Interviewer: The target is a tail assembly chaperone from Faecalibaculum rodentium, and the binder is a 65-residue miniprotein. Residues are numbered along each chain.

Target sequence: MELIINEHPYNFRFGVGFLKDIQGRYKETSGNLTVQIPAGFKYQLAGMLDGDITALADILLTANKTETKRITPTELYGYLDDENTDIDVLVAEVVDFLSRANACKSLTKQVLEGIEKAKEEAKRYEEMKANKN

Starting binder, the first reference: SESEEEREFREFFEALLEAFLKSQEERKKNGGKPKKSGKPLEAVIAVMLGDFLEQNRDSEFFRLR

The two are predicted to dock like this:
């Protein structure tokens, strides 16, 4: 994935190095939620989908970390703060690359399908509550 | 009848579903925009739901039989 930021091309790679790095920073802190599945990636992806711009920034910085041309946090934050940057388009592009990357596509699919399943469960739950009246 | 363990699992699962529904409603009230908050929102709660179900697969009673 390539972005032109301040007239400089930067690359973002969602490979094994990316996945390893993002998992190491976002471990589960709750004993009840300690799981075999990497909590850092799934939770940052979910946060990005929820509109948390800091999750988007972290995903991009981590994906750039394996590239020879490094972007600074200050430069990336400036790009994300820019009114001309379409954050919704950028998030969609990141999701598309994550969905196709060998390292991330299975976990990405789990998150996206899990969101749809949660909507269905919430609808059934809401209907069950309404029928008690 | 439901065991104490089953009741605790059901109550936590329902609490996550309530949080999910509340998050959806707050997003609608905020013009479809997420609130600036440290609290988990829809997608994060969905991941929590999936992780909870996976962790408790063996101790989860079959809810629909």
């Amino acid at each position: 994935m390539e972005l032109i930021i301040n007239e400089h091309p930067y690359n973002f790679r969602f490979g094994v190095g990316f996945l390893k790095d993002i998992q190491g920073r976002y471990k589960e802190t709750s004993g009840n939620l300690t799981v075999q599945i990497p909590a850092g990636f799934k939770y940052q992806l979910a946060g990005m989908l929820d509109g948390d711009i800091t999750a988007l920034a972290d995903i991009l910085l981590t994906a750039n970390k394996t590239e020879t041309k490094r972007i600074t946090p200050t430069e990336l934050y400036g790009y994300l703060d820019d009114e001309n940057t379409d954050i919704d388009v950028l998030v969609a592009e990141v999701v598309d690359f994550l969905s196709r990357a060998n390292a991330c596509k299975s976990l990405t699919k789990q998150v996206l399908e899990g969101i749809e399943k949660a909507k269905e469960e919430a609808k059934r739950y809401e209907e069950m509550k309404a029928n008690k009246n | 009848s439901e065991s104490e363990e089953e009741r605790e699992f059901r109550e936590f699962f329902e609490a996550l579903l309530e949080a999910f529904l509340k998050s959806q409603e707050e997003r609608k009230k905020n013009g479809g925009k997420p609130k600036k908050s440290g609290k988990p929102l829809e997608a994060v709660i969905a991941v929590m739901l999936g992780d909870f179900l996976e962790q408790n697969r063996d101790s989860e009673f079959f809810r629909l039989r």

How does this design sit?

Designer: It places two helices and a loop on the target. Binder helix 1 lies along the target's late helix: L17, F20 and L21 cover A118, A122 and Y125, while E18 hydrogen-bonds to Y125 and pairs with the positive K129. Binder helix 2 meets the target around Y43, A46 and I115, through A43, V44, A46, V47 and M48, and its D51 pairs with K42. The loop before helix 2 rests on D50. These structures and outcomes are all computed, a model's opinion of the interface and not a laboratory measurement.

Interviewer: Take P to R at position 34, in the loop. Does this variant enhance the predicted binding?

Designer: No, it is predicted to reduce binding, so the reference stays. P34 touches the target's D50 and G51; R34 keeps only G51. Arginine could in principle attract the negative D50, but no such contact appears here. The lost contact may be part of the cost.

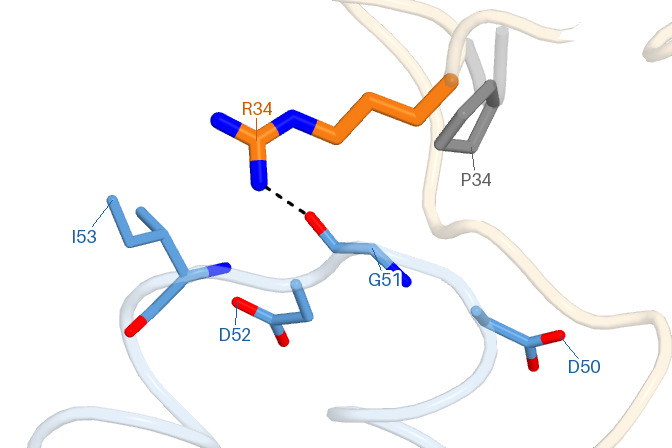
P to R at position 34, near target residues D50 and G51; the old side chain is gray, the new one orange and the target blue. In every panel, a dashed line is a polar contact in that particular model; some don't hold up in repeat predictions, and the text doesn't count them.

Interviewer: Explain how A to S at position 43, in helix 2, changes the predicted binding.

Designer: It erodes binding, by the prediction, and the reference is kept. A43 touches the target's A46 and I115, and its backbone hydrogen-bonds to D50. S43 keeps the backbone bond and adds another hydrogen bond to D50, yet loses I115; nearby, M48 lets go of Y43. A likely reason is that a polar hydroxyl suits this oily spot less well than a plain methyl.

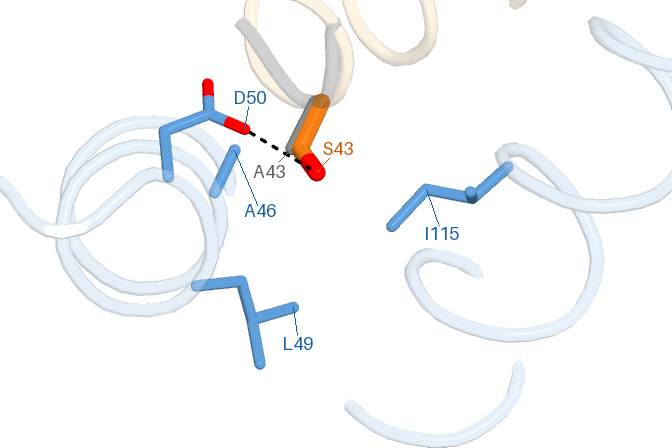
A to S at position 43, with target residues A46, D50 and I115.

Interviewer: How would V to Y at position 47, also in helix 2, change the interaction?

Designer: It is predicted to weaken it greatly, so the reference holds. V47 sits against the target's K42, Y43 and V111. With Y47 the model no longer settles on a placement, so there are no new contacts to read. Perhaps the much larger ring has no room there.

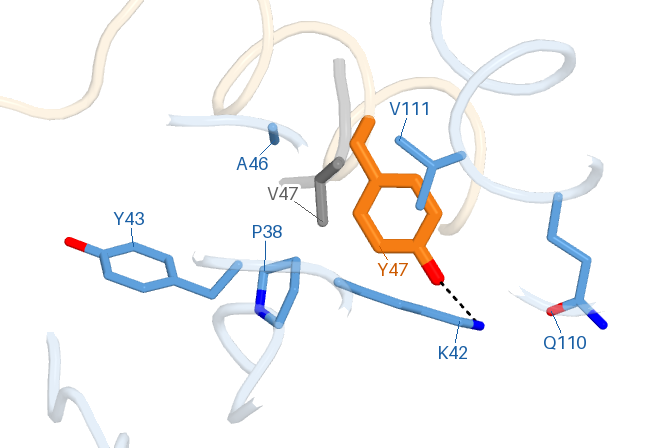
V to Y at position 47, with target residues K42, Y43 and V111.

Interviewer: Now Q to K at position 55, towards the end of helix 2. Is the predicted binding going down?

Designer: No, it is expected to stay level, and the reference doesn't change. Q55 has no lasting contact with the target, and K55 only grazes the target's Q36. A side chain at the rim probably has little to gain or lose.

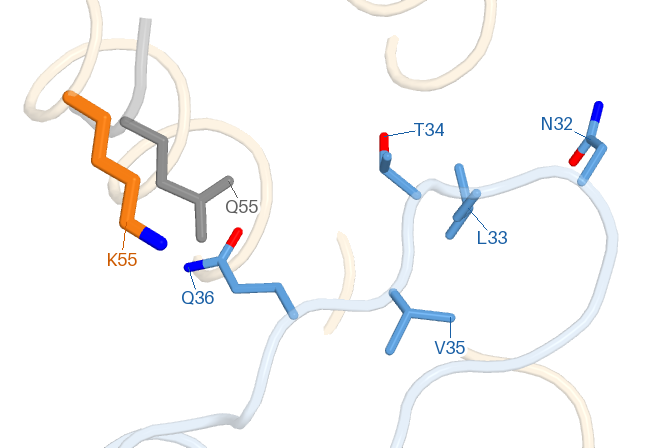
Q to K at position 55, near target residue Q36.

Interviewer: Does E to L at position 18, in helix 1, enhance the predicted binding?

Designer: No, it is predicted to reduce binding severely, and the reference remains. E18 hydrogen-bonds to the target's Y125, lies against its ring, and forms a salt bridge with K129. Leucine has no charge and can't hydrogen-bond through its side chain, so it can replace neither polar link. That plausibly matters, though the model finds no dependable placement for L18.

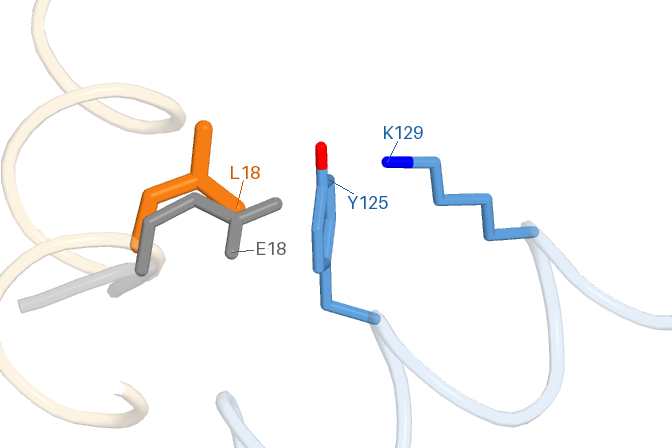
E to L at position 18, with target residues Y125 and K129.

Interviewer: Explain what M to L at position 48, in helix 2, does to the predicted binding.

Designer: It erodes binding badly, according to the model, so the reference is unchanged. M48 leans on the target's Y43, whereas L48 touches P38 instead. Both side chains are oily, so polarity isn't the explanation. The switch of neighbor may contribute, but it doesn't obviously account for so large a drop.

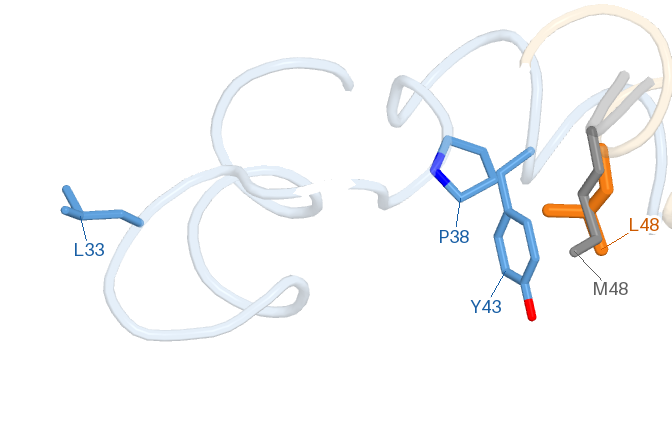
M to L at position 48, with target residues P38 and Y43.

Interviewer: The next variant has four substitutions: E to W at position 14, R to I at 27, V to I at 44 and R to M at 63. How would they change the interaction?

Designer: Together they are predicted to weaken it greatly, and none is carried forward. In the reference, E14 touches the target's Y125. V44 rests on Y43 and A46, with a backbone hydrogen bond to D50. R27 only grazes D50, and R63 has no steady contact. The variant has no trustworthy placement, so the contacts can't show which substitution does the harm.

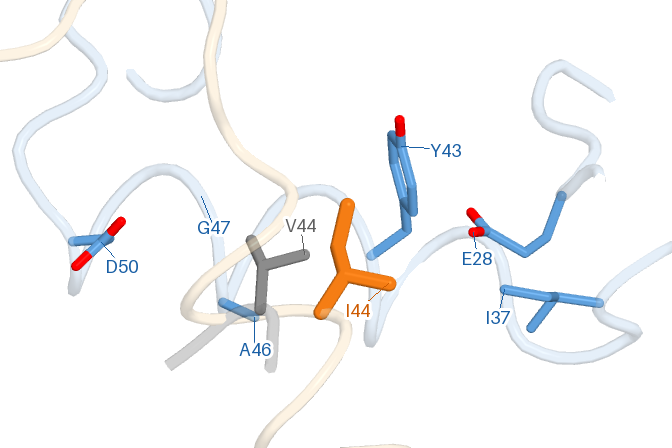
V to I at position 44, with target residues Y43, A46 and D50.

Interviewer: Another group, all in helix 2: E to V at position 42, A to I at 46, V to I at 47 and Q to S at 55. Is the predicted binding going down?

Designer: Yes, it is expected to go down steeply, and the reference stands. A46 touches the target's I115, V47 sits on K42, Y43 and V111, and E42 offers a backbone hydrogen bond to D50. Again no stable placement emerges. Two of the substitutions add bulk where the helices meet, which may crowd them, but the variant can't separate the four effects.

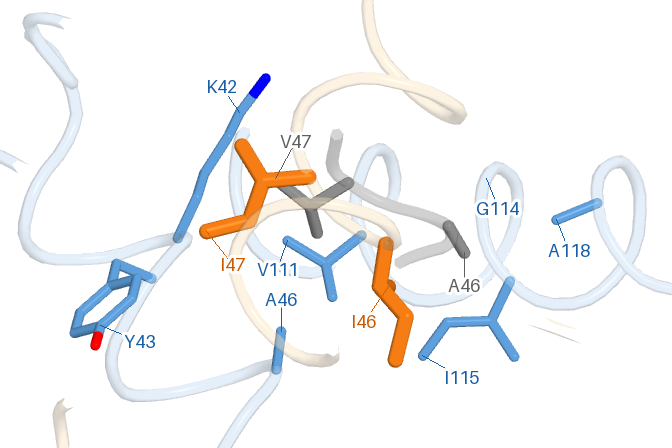
A to I at position 46 and V to I at position 47, with target residues Y43, V111 and I115.

Interviewer: Does L to G at position 41, in the loop just before helix 2, enhance the predicted binding?

Designer: Yes, it is predicted to enhance binding, so G41 becomes part of the reference. L41 lays an oily side chain against the target's charged D50. G41 has no side chain, and its backbone hydrogen-bonds to D50 instead. A polar link probably suits an aspartate better than an oily contact does.

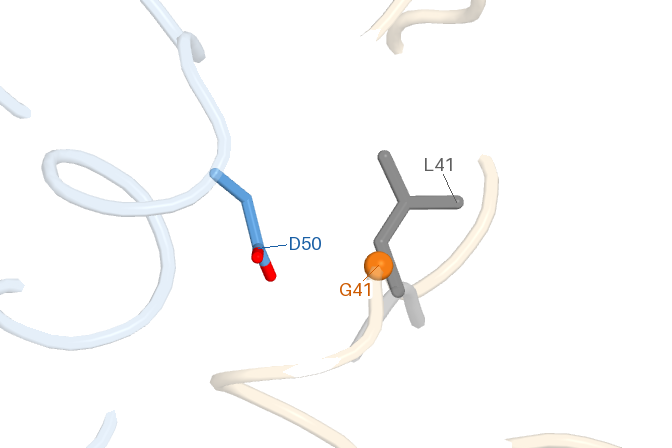
L to G at position 41, with target residue D50.

Interviewer: With G41 in place, explain how L to M at position 53, in helix 2, changes the predicted binding.

Designer: It leaves binding as is, in the prediction, and L53 stays in the reference. L53 has no lasting contact with the target; M53 gains one with K117. An oily side chain beside a charged lysine may add little.

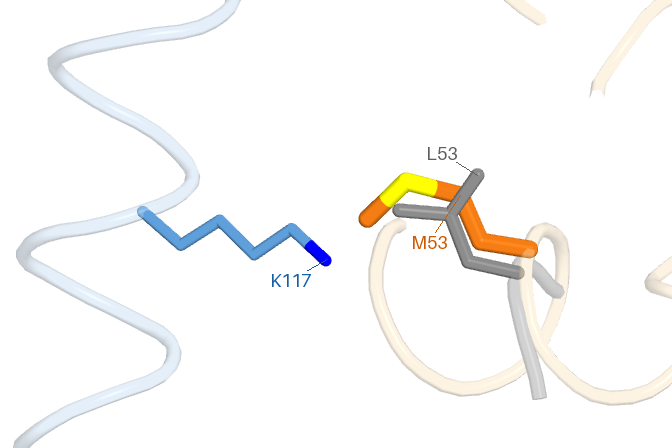
L to M at position 53, with target residue K117.

Interviewer: How would four substitutions together change the interaction: E to R at position 14, E to Y at 18, L to M at 21 and R to M at 65?

Designer: They are predicted to weaken it, and the reference keeps its own residues. R14 loses the touch on the target's Y125, and Y18 loses both Y125 and K129. M65 gives up a salt bridge with E121, though R65 also sits near the like-charged R124. M21 still covers A122, Y125 and E126. The lost charge pairs may explain the decline, without showing which counts most.

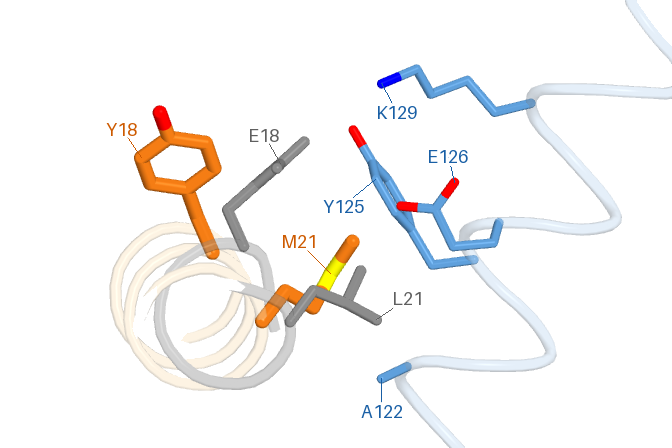
E to Y at position 18 and L to M at position 21, with target residues A122, Y125 and K129.

Interviewer: Next, E to R at position 14, L to M at 21, Q to D at 24 and D to Y at 51. Is the predicted binding going down?

Designer: Yes, it is expected to go down sharply, and the reference stays. The whole binder shifts. R14 and M21 keep their neighbors, while Q24 gives up a slight touch on the target's K119. D51 loses its salt bridge with K42 and its hydrogen bond to Y43, and Y51 lands on I37 and P38. E18 also loses K129. Tyrosine can't supply the negative charge that pairs with K42, a plausible factor among four changes.

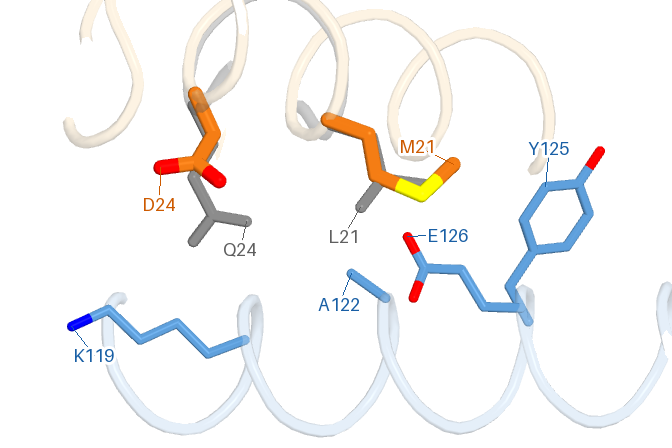
L to M at position 21 and Q to D at position 24, with target residues K119, A122 and Y125.

Interviewer: Does a variant with A to L at position 19, P to R at 34, L to I at 49 and S to L at 59 enhance the predicted binding?

Designer: Yes, it is predicted to enhance binding, and all four join G41 in the reference. R34 now hydrogen-bonds through its side chain to the backbone of the target's D50 and still rests on that residue. L19 and L59 have no steady contact, and I49 grazes A118 as L49 does. Elsewhere, R63 pairs with E121, and L64 reaches Y125 and M128. R34 may help by bringing a positive charge to D50, but the gain belongs to the group. The same substitution alone, with L41 still present, was predicted to be worse.

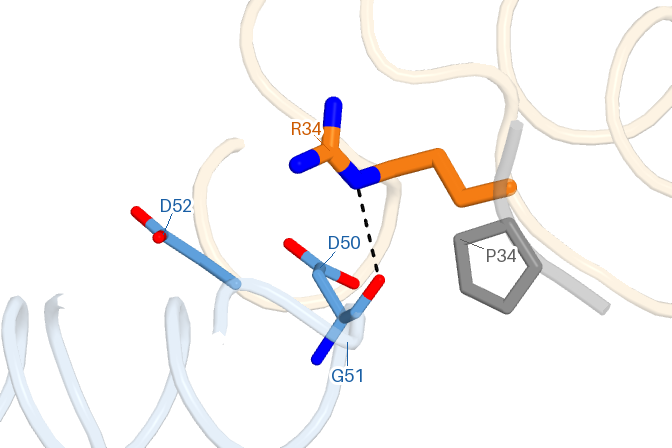
P to R at position 34, with target residues D50 and G51.

Interviewer: From there, explain how E to R at position 8, E to D at 18, A to L at 43 and A to G at 46 change the predicted binding.

Designer: They erode binding, by the prediction, and none is kept. D18 holds the same links to the target's Y125 and K129. L43 gains L49 and D50, and R8 gains L33. However, G46 only grazes I115, V47 loses Y43 and V111, and G41 loses its backbone bond to D50. The larger L43 may push the helix out of place, though the four effects remain mixed.

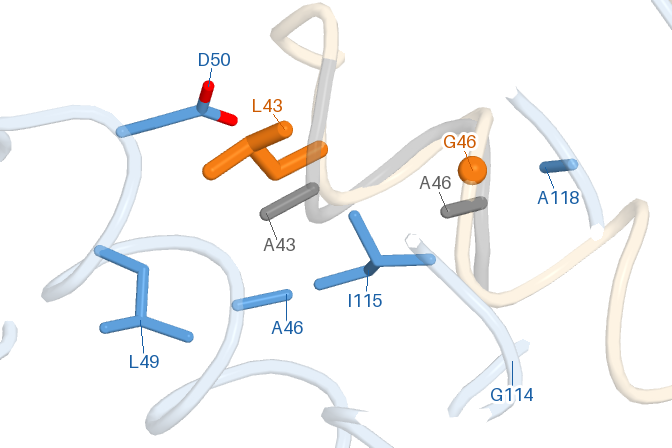
A to L at position 43 and A to G at position 46, with target residues A46, D50 and I115.

Interviewer: How would L to Q at position 17, V to W at 47, M to N at 48 and D to I at 51 change the interaction?

Designer: They are predicted to weaken it greatly, so the reference is untouched. L17 covers the target's E121, A122 and Y125; V47 touches Y43 and V111; M48 touches Y43; and D51 holds K42 and Y43. The model finds no dependable placement for the variant. Several central contacts change at once, including the loss of D51's charge, so no single cause can be named.

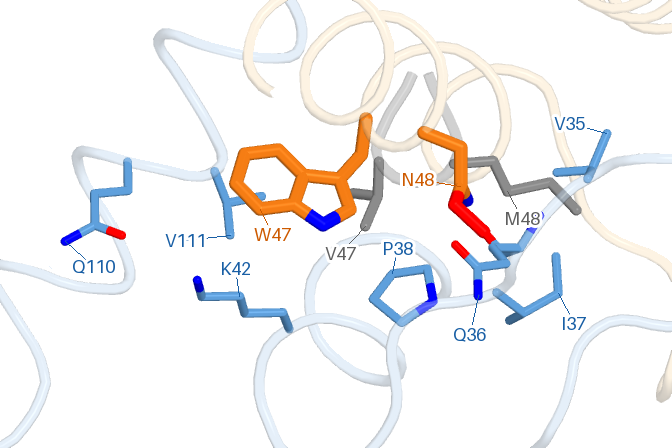
V to W at position 47 and M to N at position 48, with target residues K42 and V111.

Interviewer: And F to Y at position 20, in helix 1: is the predicted binding going down?

Designer: No, it is expected to stay level, and F20 remains. F20 lies on the target's A118, K119 and A122; Y20 keeps K119 and A122 but loses A118. Both residues carry an aromatic ring, which probably preserves most of the contact.

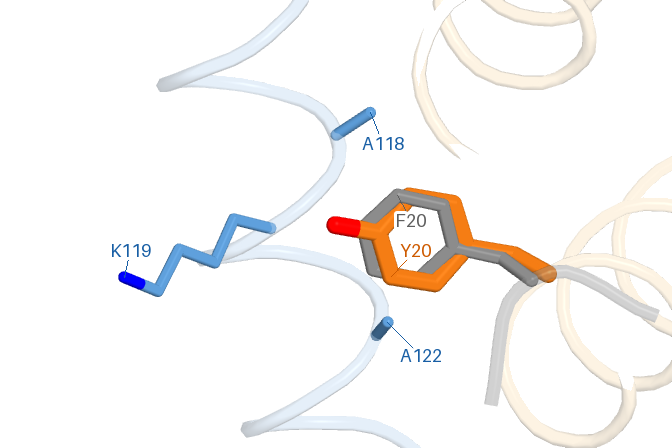
F to Y at position 20, with target residues A118, K119 and A122.

Interviewer: Which design ends up as the best?

Designer: The variant with R34 and its three companions, built on G41. It differs from the start by L19, R34, G41, I49 and L59, and is predicted to bind far better than the start.

Final binder sequence: SESEEEREFREFFEALLELFLKSQEERKKNGGKRKKSGKPGEAVIAVMIGDFLEQNRDLEFFRLR

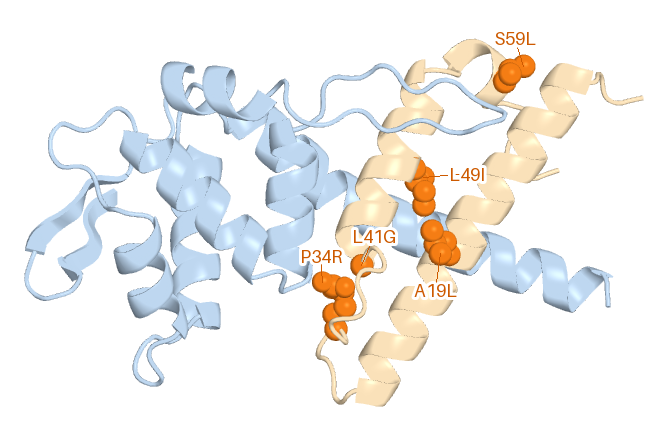
The whole final complex, with the target pale blue, the binder pale orange and the side chains that differ from the start as orange spheres.

Interviewer: So what does this target want from a binder?

Designer: The predictions favor small, oily residues where helix 2 meets the target's Y43, A46, V111 and I115. Keep alanine at 43, since serine alone is predicted to be worse, and leucine fares no better in a group. Keep valine at 47: tyrosine alone is strongly disfavored, and isoleucine and tryptophan appear only in groups that fail badly. Keep methionine at 48, where even leucine costs a lot.

On helix 1, oily L17 and L21 and an aromatic residue at 20 cover the target's late helix. Position 18 favors an acid facing Y125 and K129. Leucine there is strongly disfavored, while aspartate keeps the contacts but was tried only in a weaker group. An acid at 51 looks suited to K42, though its replacements were never tested alone.

Near the target's D50, favor glycine at 41. Arginine at 34 is promising beside that glycine, but its own share of the gain is unproven. Avoid bulk or misplaced polarity in the helix 2 contact, and avoid losing the acids that face lysines. Expect little from positions 53 and 55, where the single substitutions tried leave predicted binding level.